# Substitutions in an antibody Fv against a Bacillus ArsR-type protein

Target, an HTH arsR-type domain-containing protein from Bacillus: MNNTQNHQLKISEENIEMLKILAHPSRVRIVLTLLSNKILNVAEMVNILQMPQPTVSQHLSKMKGKILGSDRRGLEVYYYISNPKIPQIIEILASTNK

Starting Fv: VH: EVQLVQSGAEVKKPGSSVKVSCKASGGSIINDLISWVRQAPGQGLEWMGGIIPLIRKINYAQKFQGRVTITADESTSTAYMELSSLRSEDTAVYYCARYQYAEEYELEVSWGQGTLVTVSS VL: NFMLTQPHSVSESPGKTVTISCTRSSGLILILGVYWYQQRPGSAPTTVIYRNNNRPSGVPDRFSGSIDSSSNSASLTISGLKTEDEADYYCQSEDVVTYELVFGGGTKLTVL

This is the structural model for those sequences.
């Protein structure tokens, strides 16, 4: 009498939503920039990415709470990668398999 | 132009602790990465840990986990590294390194002058 | 974690070109690149290359960095070698997941 376990891969709704949010070229660029620089405010990201501030701000808003964290220091808001899965996903995606 | 000034040399007995300071001039360290790196006589550079004060992110090298404590005092722009349970093999020069944003999204690195810690009976 | 492997020593004559390699054992070196530090005897390290072949102010343009993705390695190249370039050179990279920094073992450059 052997029980056969049901093998199911389960990905949480939260992680599915995170993947949907990550799936945009500009948001990937922001993530790559934060991987390199660790923590940046909006003006610094605008300068690095050469992307209009309203565009950067819209993408940051979409990622906040799922991919990025933020912290206010005086008049500036600083952003950083807060979801530990993001660096792992980026490393997998950046692998050169040709 | 001096960017990082560390506390002076120390002589310590085995089993004691040492706390090395690293004061940044010319601005706040709140949004920088401050790393601590040591170098035993005749040896290479060994990373001990680091802190990003703004988000209170602290990482320690596995080798030092449990013996090292890294902190920062925003009001004085000073980072600290404390190493406990000292042994003779902890004799080294201890450096702080400051990683800060520069144009073109690169982190530039500045080094403190080093602090010699000698552990002997 | 990963290791960064450097040759123990290299030597070359003044005026010539030397290349110091830095090979990363796992994880892609290209994602965060490497930093290169020069350390003369009795002195603190100084930065000669920060990521993407960038030189801090005051570092001569005869210092250059490169990445070879196929061998997962970085190189520091010093052209027009001068006796003052005699020093230890360290590469440093980062674990993108843990944020841990890793230094290579160092390369002693001798200028004959």
């Amino acid at each position: 009498m052997n029980n056969t376990q049901n093998h199911q891969l389960k990905i949480s709704e939260e992680n599915i939503e995170m993947l949907k949010i990550l799936a945009h070229p500009s948001r990937v660029r922001i993530v790559l920039t934060l991987l390199s620089n660790k923590i940046l405010n909006v003006a610094e990201m605008v300068n690095i990415l050469q992307m209009p501030q309203p565009t950067v701000s819209q993408h940051l808003s979409k990622m906040k709470g799922k991919i990025l964290g933020s912290d206010r220091r005086g008049l500036e808001v600083y952003y950083y990668i807060s979801n530990p899965k993001i660096p792992q996903i980026i490393e997998i995606l950046a692998s050169t398999n040709k | 132009e001096v960017q990082l000034v560390q506390s002076g040399a120390e002589v310590k007995k085995p089993g004691s602790s040492v706390k090395v300071s690293c004061k940044a001039s010319g601005g706040s360290i709140i949004n920088d990465l401050i790393s601590w790196v040591r170098q035993a006589p005749g040896q290479g550079l060994e990373w001990m840990g680091g802190i990003i004060p703004l988000i209170r992110k602290i990482n320690y090298a596995q080798k030092f986990q449990g013996r090292v404590t890294i902190t920062a005092d925003e009001s004085t722009s000073t980072a600290y590294m404390e190493l406990s349970s000292l042994r003779s093999e902890d004799t080294a020069v201890y450096y702080c390194a400051r990683y800060q944003y520069a144009e073109e999204y690169e982190l530039e690195v500045s080094w403190g002058q080093g602090t010699l810690v000698t552990v002997s009976s | 974690n990963f290791m960064l492997t450097q040759p123990h020593s290299v030597s070359e004559s003044p005026g010539k070109t030397v290349t110091i390699s830095c090979t990363r054992s796992s994880g892609l070196i290209l994602i965060l690149g490497v930093y290169w530090y020069q350390q003369r005897p009795g002195s603190a390290p100084t930065t000669v290359i920060y990521r993407n072949n960038n030189r801090p102010s005051g570092v001569p343009d005869r210092f250059s960095g490169s990445i070879d993705s196929s061998s997962n390695s970085a190189s520091l190249t010093i052209s027009g070698l001068k006796t003052e370039d005699e020093a230890d050179y360290y590469c440093q990279s980062e674990d993108v997941v843990t944020y841990e920094l890793v230094f290579g073992g160092g390369t002693k450059l001798t200028v004959l």

The site on the target centers on the stretch from Leu35 to Leu40, which runs out of a helix into a loop. Around it lie the helical residues Glu44, Asn47 and Ile48, a strand surface bearing Arg73, Tyr78 and Tyr80, and a helix carrying Gln88, Glu91 and Ala94. The antibody's heavy chain (HC) covers the strands and the Glu44 helix, the light chain (LC) covers the Glu91 helix, and both reach the central stretch.

Antibody residues carry an HC or LC label and are numbered sequentially along each chain. All structures and effects described here come from computational prediction, and none has been measured. Each design is compared with the baseline, the best design up to that point.

## 1. LC isoleucine 31 to valine and LC leucine 32 to tryptophan

Together, these CDR-L1 substitutions are predicted to impair binding. In the baseline, LC Ile31 rests against target Glu91 and Ala94, and LC Leu32 against target Leu35 and Ser36. The variant cannot be placed reliably on the target. Shrinking one side chain while enlarging its neighbor may spoil the fit against the helices, but the two effects cannot be separated.

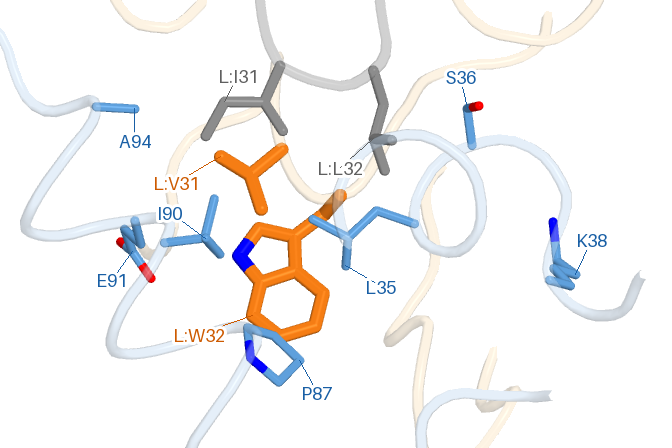
LC isoleucine 31 to valine and LC leucine 32 to tryptophan, with old side chains gray, new ones orange, and target residues including Leu35, Ser36, Glu91 and Ala94 blue. Each close-up shows one of several predicted models, with close polar atoms joined by dashes; a bond that most other predictions lack is treated as absent in the text.

## 2. HC isoleucine 55 to alanine

The modelled interaction gets weaker with this CDR-H2 substitution. HC Ile55 lies against the ring of target Tyr80, a good partner for a branched hydrocarbon. Alanine is probably too short to keep that contact, although there is no dependable structure to confirm it.

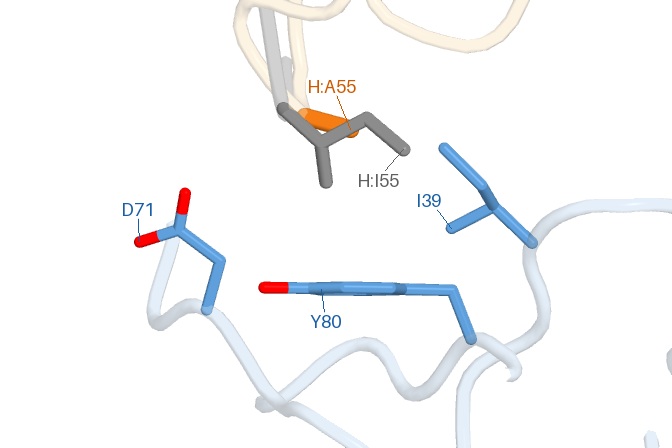
HC isoleucine 55 to alanine, with target Ile39, Asp71 and Tyr80.

## 3. LC isoleucine 31 to histidine

Histidine at this CDR-L1 position is computed to be unfavorable. The isoleucine it replaces sits on target Glu91 and Ala94, and the variant's binding geometry is uncertain. A flat, polar ring may suit the surface around the alanine methyl group less well than an aliphatic chain does. The starting Fv remains the baseline.

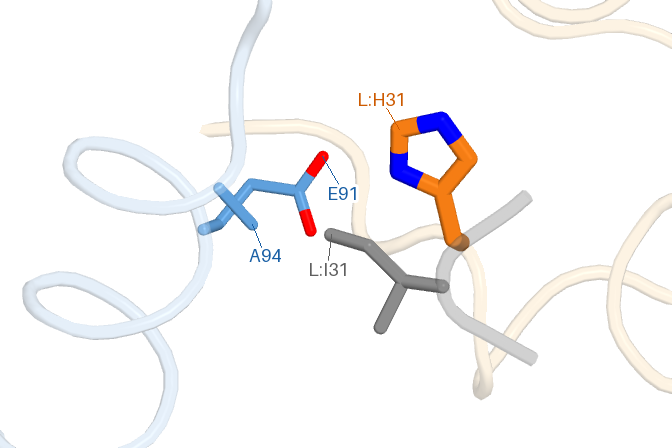
LC isoleucine 31 to histidine, beside target Glu91 and Ala94.

## 4. HC asparagine 31 to valine

This CDR-H1 design is predicted to bind far better. HC Asn31 contacts target Tyr78, and valine keeps that contact while also reaching target Ile39. Its branched, nonpolar side chain plausibly covers this hydrophobic patch better than the amide does. Elsewhere, LC Tyr99 loses contact with target Lys38. HC Val31 is carried forward in the new baseline.

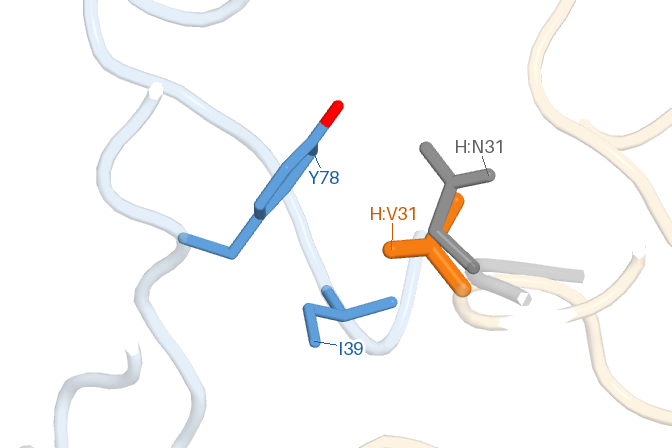
HC asparagine 31 to valine, with target Ile39 and Tyr78.

## 5. LC valine 96 to tyrosine

Tyrosine here in CDR-L3 is predicted to be strongly deleterious. LC Val96 nestles against target Leu35 and Glu91, which come from separate helices. No trustworthy arrangement of the complex emerges with tyrosine, so the idea that its ring fits poorly between them remains an inference.

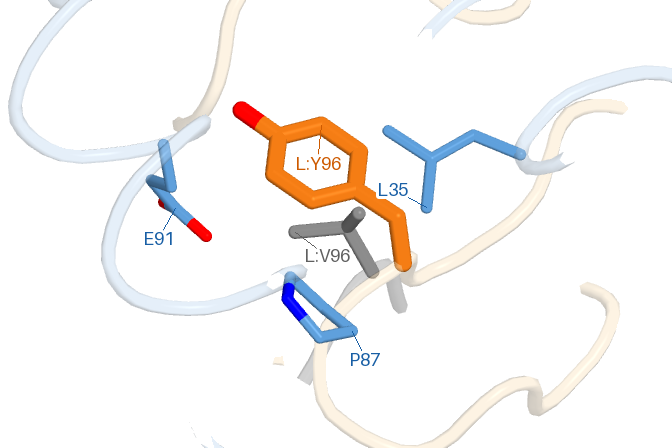
LC valine 96 to tyrosine, near target Leu35, Pro87 and Glu91.

## 6. HC valine 31 to arginine

This CDR-H1 substitution is predicted to be roughly neutral. Arginine keeps the contact with target Tyr78 and exchanges valine's packing against target Ile39 for a hydrogen bond to that residue's backbone and a salt bridge with target Glu44. HC Leu54 also picks up target Arg73. The polar gains may only balance the lost packing and the cost of drawing a charge out of water. The baseline keeps valine.

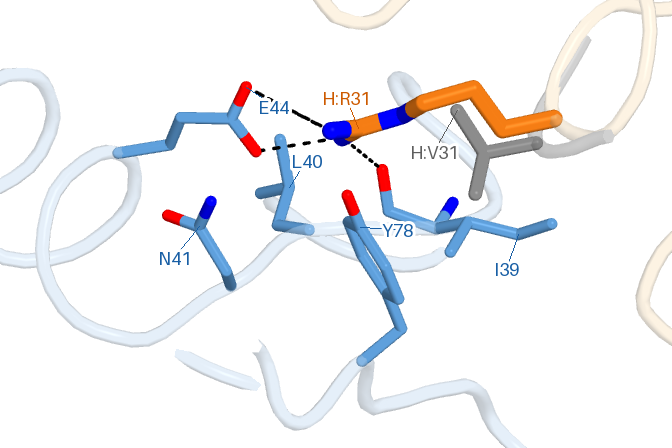
HC valine 31 to arginine, with target Ile39, Leu40, Asn41, Glu44 and Tyr78.

## 7. HC tyrosine 105 to alanine and LC leucine 32 to phenylalanine

With this pair, the modelled interaction gets much weaker. In the baseline, HC Tyr105 in CDR-H3 covers target Ile48, while LC Leu32 in CDR-L1 meets target Leu35 and Ser36. The new contacts cannot be read with confidence. Removing the HC ring, crowding the LC position, or both could be responsible. As in design 1, the aromatic residue at LC 32 is not tested alone.

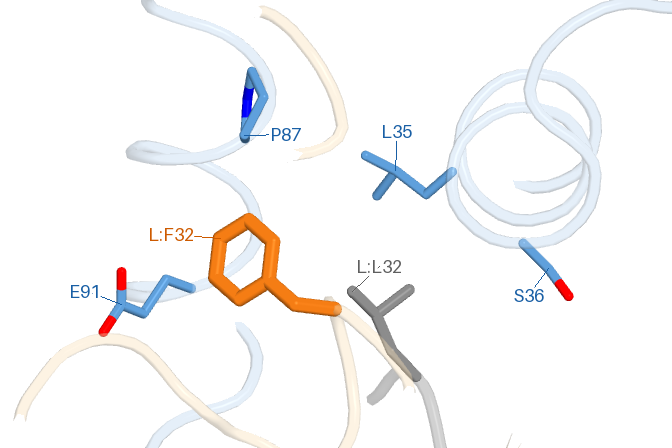
LC leucine 32 to phenylalanine, with target Leu35, Ser36, Pro87 and Glu91.

## 8. HC leucine 107 to histidine

This CDR-H3 substitution is computed to be highly unfavorable. HC Leu107 leans on target Asn37, and histidine forms a hydrogen bond to it instead. In the same loop, HC Tyr101 leaves target Leu40, Glu44 and Ile48 for target Lys38. Losing that broad aromatic contact seems to outweigh both the new hydrogen bond and the contacts LC Leu28 gains with target Glu91.

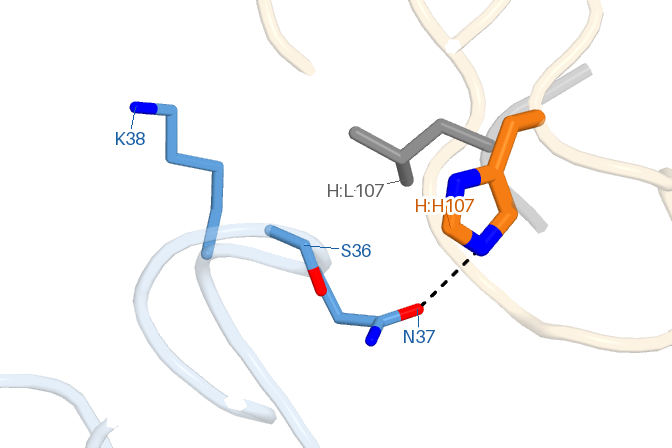
HC leucine 107 to histidine, beside target Ser36, Asn37 and Lys38.

## 9. HC leucine 107 to glutamine

Glutamine at the same position is predicted to impair binding, though less severely than histidine. It too replaces packing against target Asn37 with a hydrogen bond, and HC Tyr101 again trades target Leu40, Glu44 and Ile48 for Lys38. The repetition suggests that leucine supports a CDR-H3 fit that these polar side chains disturb.

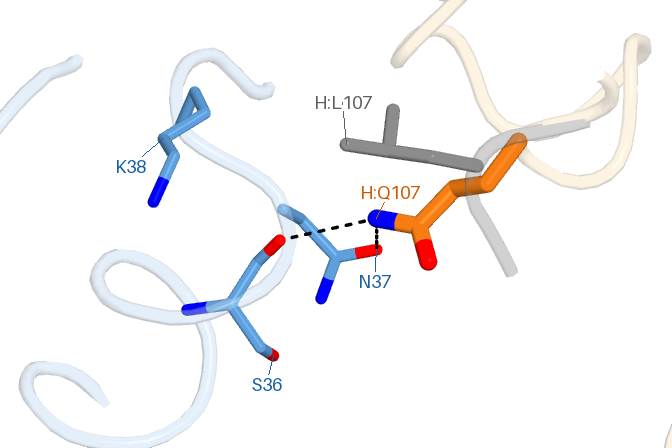
HC leucine 107 to glutamine, beside target Ser36, Asn37 and Lys38.

## 10. HC glutamate 106 to glycine and LC leucine 28 to serine

The combination is predicted to improve binding. In CDR-H3, HC Glu106 only grazes target Asn37, whereas glycine makes a backbone hydrogen bond to it. In CDR-L1, LC Leu28 lies on target Ala94 and Ser95, whereas serine scarcely reaches Ala94.

Elsewhere, HC Leu54 gains target Arg73 and LC Val97 gains target Glu91. LC Arg51 loses its packing against target Ser36, and LC Asp95 comes near the similarly charged target Glu91. Glycine's flexibility may let CDR-H3 settle against the target, but neither substitution can be credited alone. Both enter the baseline.

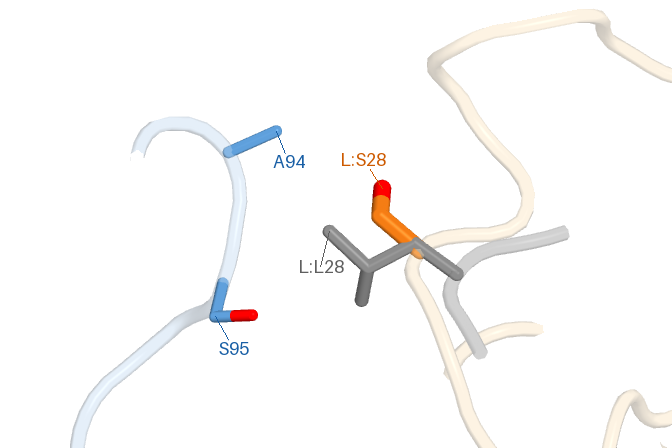
LC leucine 28 to serine, with target Ala94 and Ser95.

## 11. LC glycine 27 to alanine and LC valine 97 to glutamate

This design is predicted to bind far worse. In CDR-L1, alanine turns glycine's marginal contact with target Glu91 into packing. In CDR-L3, LC Val97 touches target Gln88 and Glu91, and glutamate keeps the former while placing a negative charge near the latter. Repulsion is a plausible cause, even though LC Asp95 is no longer close to that residue. HC Val31 and HC Ile52 also lose target Ile39, and neither substitution is isolated.

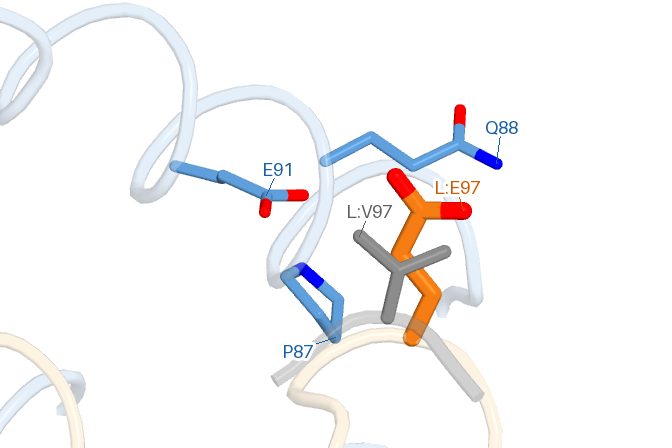
LC valine 97 to glutamate, with target Pro87, Gln88 and Glu91.

## 12. HC leucine 54 to phenylalanine and HC leucine 107 to lysine

These substitutions are jointly predicted to be strongly deleterious. In CDR-H2, phenylalanine retains leucine's contacts with target Ile39, Asp71, Arg73 and Tyr78 and adds Tyr80. In CDR-H3, lysine gives up close packing against target Asn37, merely brushing it and Ile48, while LC Arg51 gains a hydrogen bond to that asparagine.

HC Tyr101 again moves from target Leu40, Glu44 and Ile48 to Lys38. The resemblance to designs 8 and 9 casts suspicion on the lysine, but the effect of phenylalanine alone is unknown.

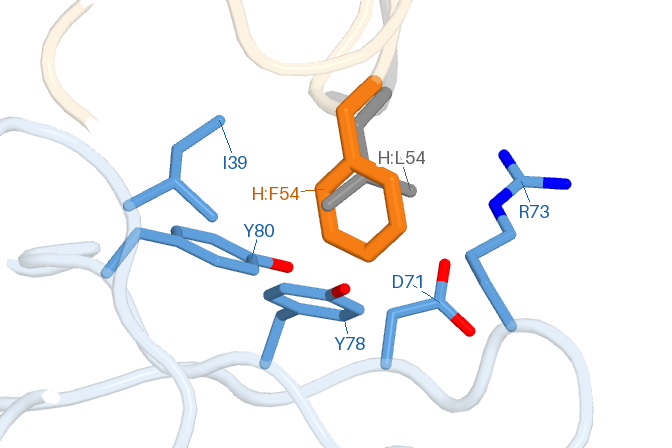
HC leucine 54 to phenylalanine, with target Ile39, Asp71, Arg73, Tyr78 and Tyr80.

## 13. LC valine 96 to tryptophan

The modelled interaction gets weaker with tryptophan in CDR-L3. Where valine meets target Leu35 and Glu91, the indole meets Leu35 and Ile90. Its neighbors lose ground: LC Ile31 and LC Val97 part from target Glu91, and LC Leu32 from target Leu35. A bulky ring may hold the surrounding loops off the helices, which would also fit the tyrosine result in design 5.

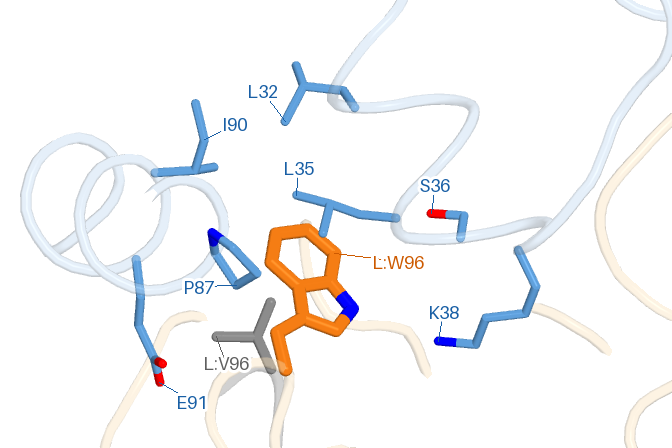
LC valine 96 to tryptophan, among target residues including Leu35, Pro87, Ile90 and Glu91.

## 14. HC valine 31 to arginine

On the baseline that now contains HC Gly106 and LC Ser28, this CDR-H1 substitution is computed to be favorable. Arginine keeps valine's packing against both target Ile39 and Tyr78, and adds a hydrogen bond to the Ile39 backbone and a salt bridge with target Glu44.

In design 6, the same substitution gives up the Ile39 packing and is about neutral. Here the polar contacts supplement the nonpolar ones, which may explain why the result depends on the background. HC Arg31 joins the baseline.

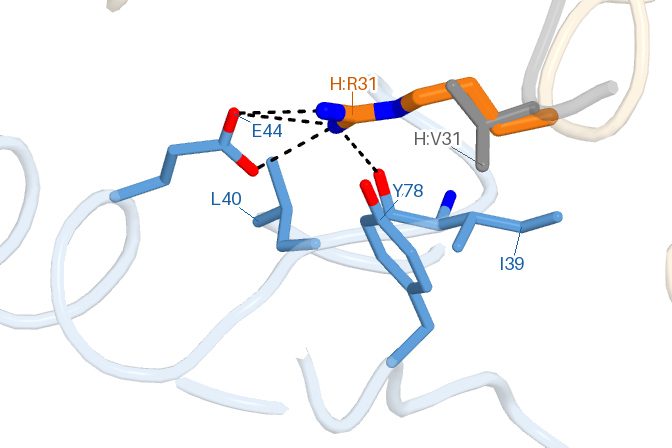
HC valine 31 to arginine, with target Ile39, Leu40, Glu44 and Tyr78.

## 15. HC leucine 107 to tyrosine

Tyrosine at this CDR-H3 position is predicted to impair binding. It keeps leucine's contact with target Asn37 and extends to Lys38. HC Ile55 gains target Ile39 and LC Tyr99 gains target Lys38, while HC Leu54 loses target Asp71. HC Tyr101 keeps its partners this time, so its displacement cannot account for every result at HC 107. The contacts offer no clear explanation here.

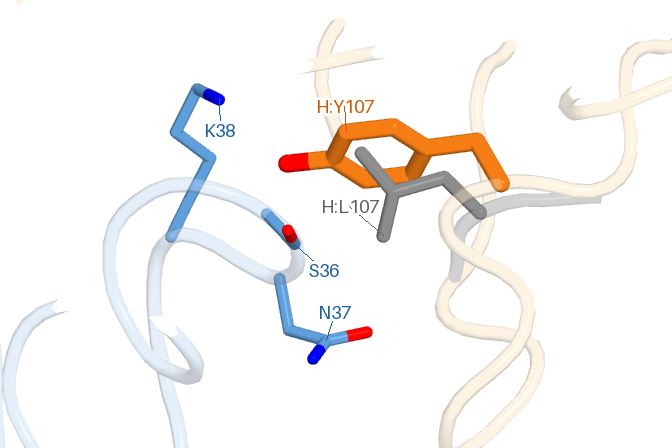
HC leucine 107 to tyrosine, beside target Ser36, Asn37 and Lys38.

## 16. HC leucine 33 to tryptophan

The modelled interaction is essentially unchanged by this CDR-H1 substitution. HC Leu33 has no consistent contact with the target, while tryptophan reaches target Lys38. LC Tyr99 also meets that lysine, and LC Val97 gains target Pro87. The added contacts bring no clear predicted benefit, and the baseline keeps leucine.

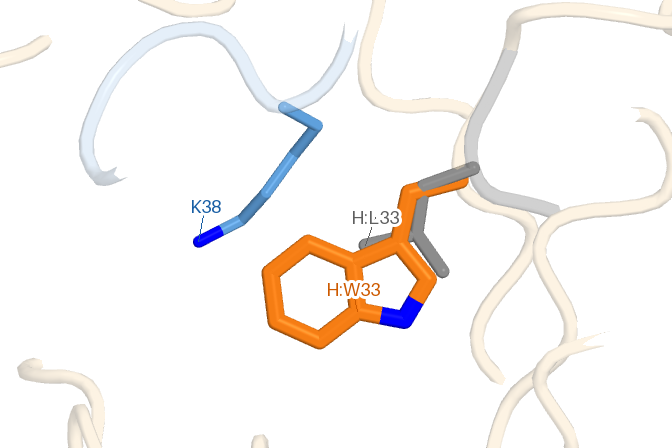
HC leucine 33 to tryptophan, with target Lys38.

## The best design

Design 14 is the best of the series and is predicted to bind far better than the starting Fv, with a confidently modelled interface. It differs from the start by HC asparagine 31 to arginine, HC glutamate 106 to glycine and LC leucine 28 to serine.

Final Fv: VH: EVQLVQSGAEVKKPGSSVKVSCKASGGSIIRDLISWVRQAPGQGLEWMGGIIPLIRKINYAQKFQGRVTITADESTSTAYMELSSLRSEDTAVYYCARYQYAEEYGLEVSWGQGTLVTVSS VL: NFMLTQPHSVSESPGKTVTISCTRSSGSILILGVYWYQQRPGSAPTTVIYRNNNRPSGVPDRFSGSIDSSSNSASLTISGLKTEDEADYYCQSEDVVTYELVFGGGTKLTVL

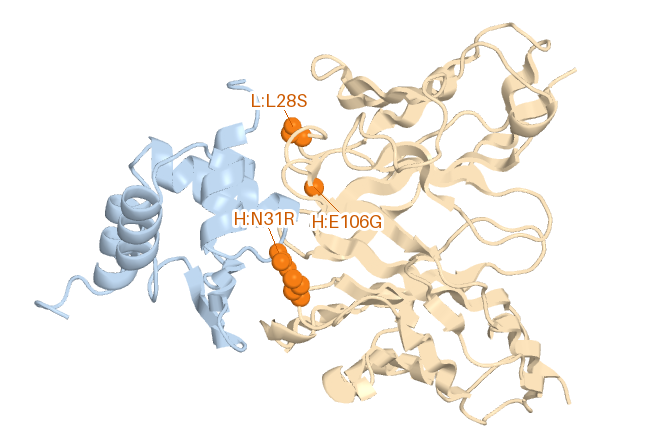
The whole final complex, with the target pale blue, the Fv pale orange, and side chains that differ from the start as orange spheres.

## What this target wants from a binder

Around target Ile39 and Tyr78, the predictions favor a side chain at HC 31 that packs against both. Valine does this, and arginine does better when it keeps that packing while reaching the Ile39 backbone and target Glu44. Aliphatic HC Ile30, Ile52, Leu54 and Ile55 cover the adjoining loop and strands.

In CDR-H3, the favored arrangement has HC Tyr101 across target Leu40, Glu44 and Ile48, and HC Leu107 against target Asn37. Every design that replaces this leucine is predicted to bind worse. HC Gly106 adds a backbone hydrogen bond to the same asparagine, though its predicted benefit is seen only together with LC Ser28.

Against target Leu35 and the Glu91 helix, the predictions favor modestly sized aliphatic residues: LC Ile31, Leu32, Val96 and Val97. LC Arg51 hydrogen bonds to target Ser36 and LC Glu94 forms a salt bridge with target Lys38, but neither is tested by substitution.

The predictions argue against aromatic rings at LC 96, histidine at LC 31 and alanine at HC 55. On the weaker evidence of paired substitutions, they also disfavor aromatics at LC 32, removal of the HC Tyr105 ring, and an acid at LC 97 beside target Glu91. An added hydrogen bond or contact is not enough in itself, especially when it costs packing elsewhere.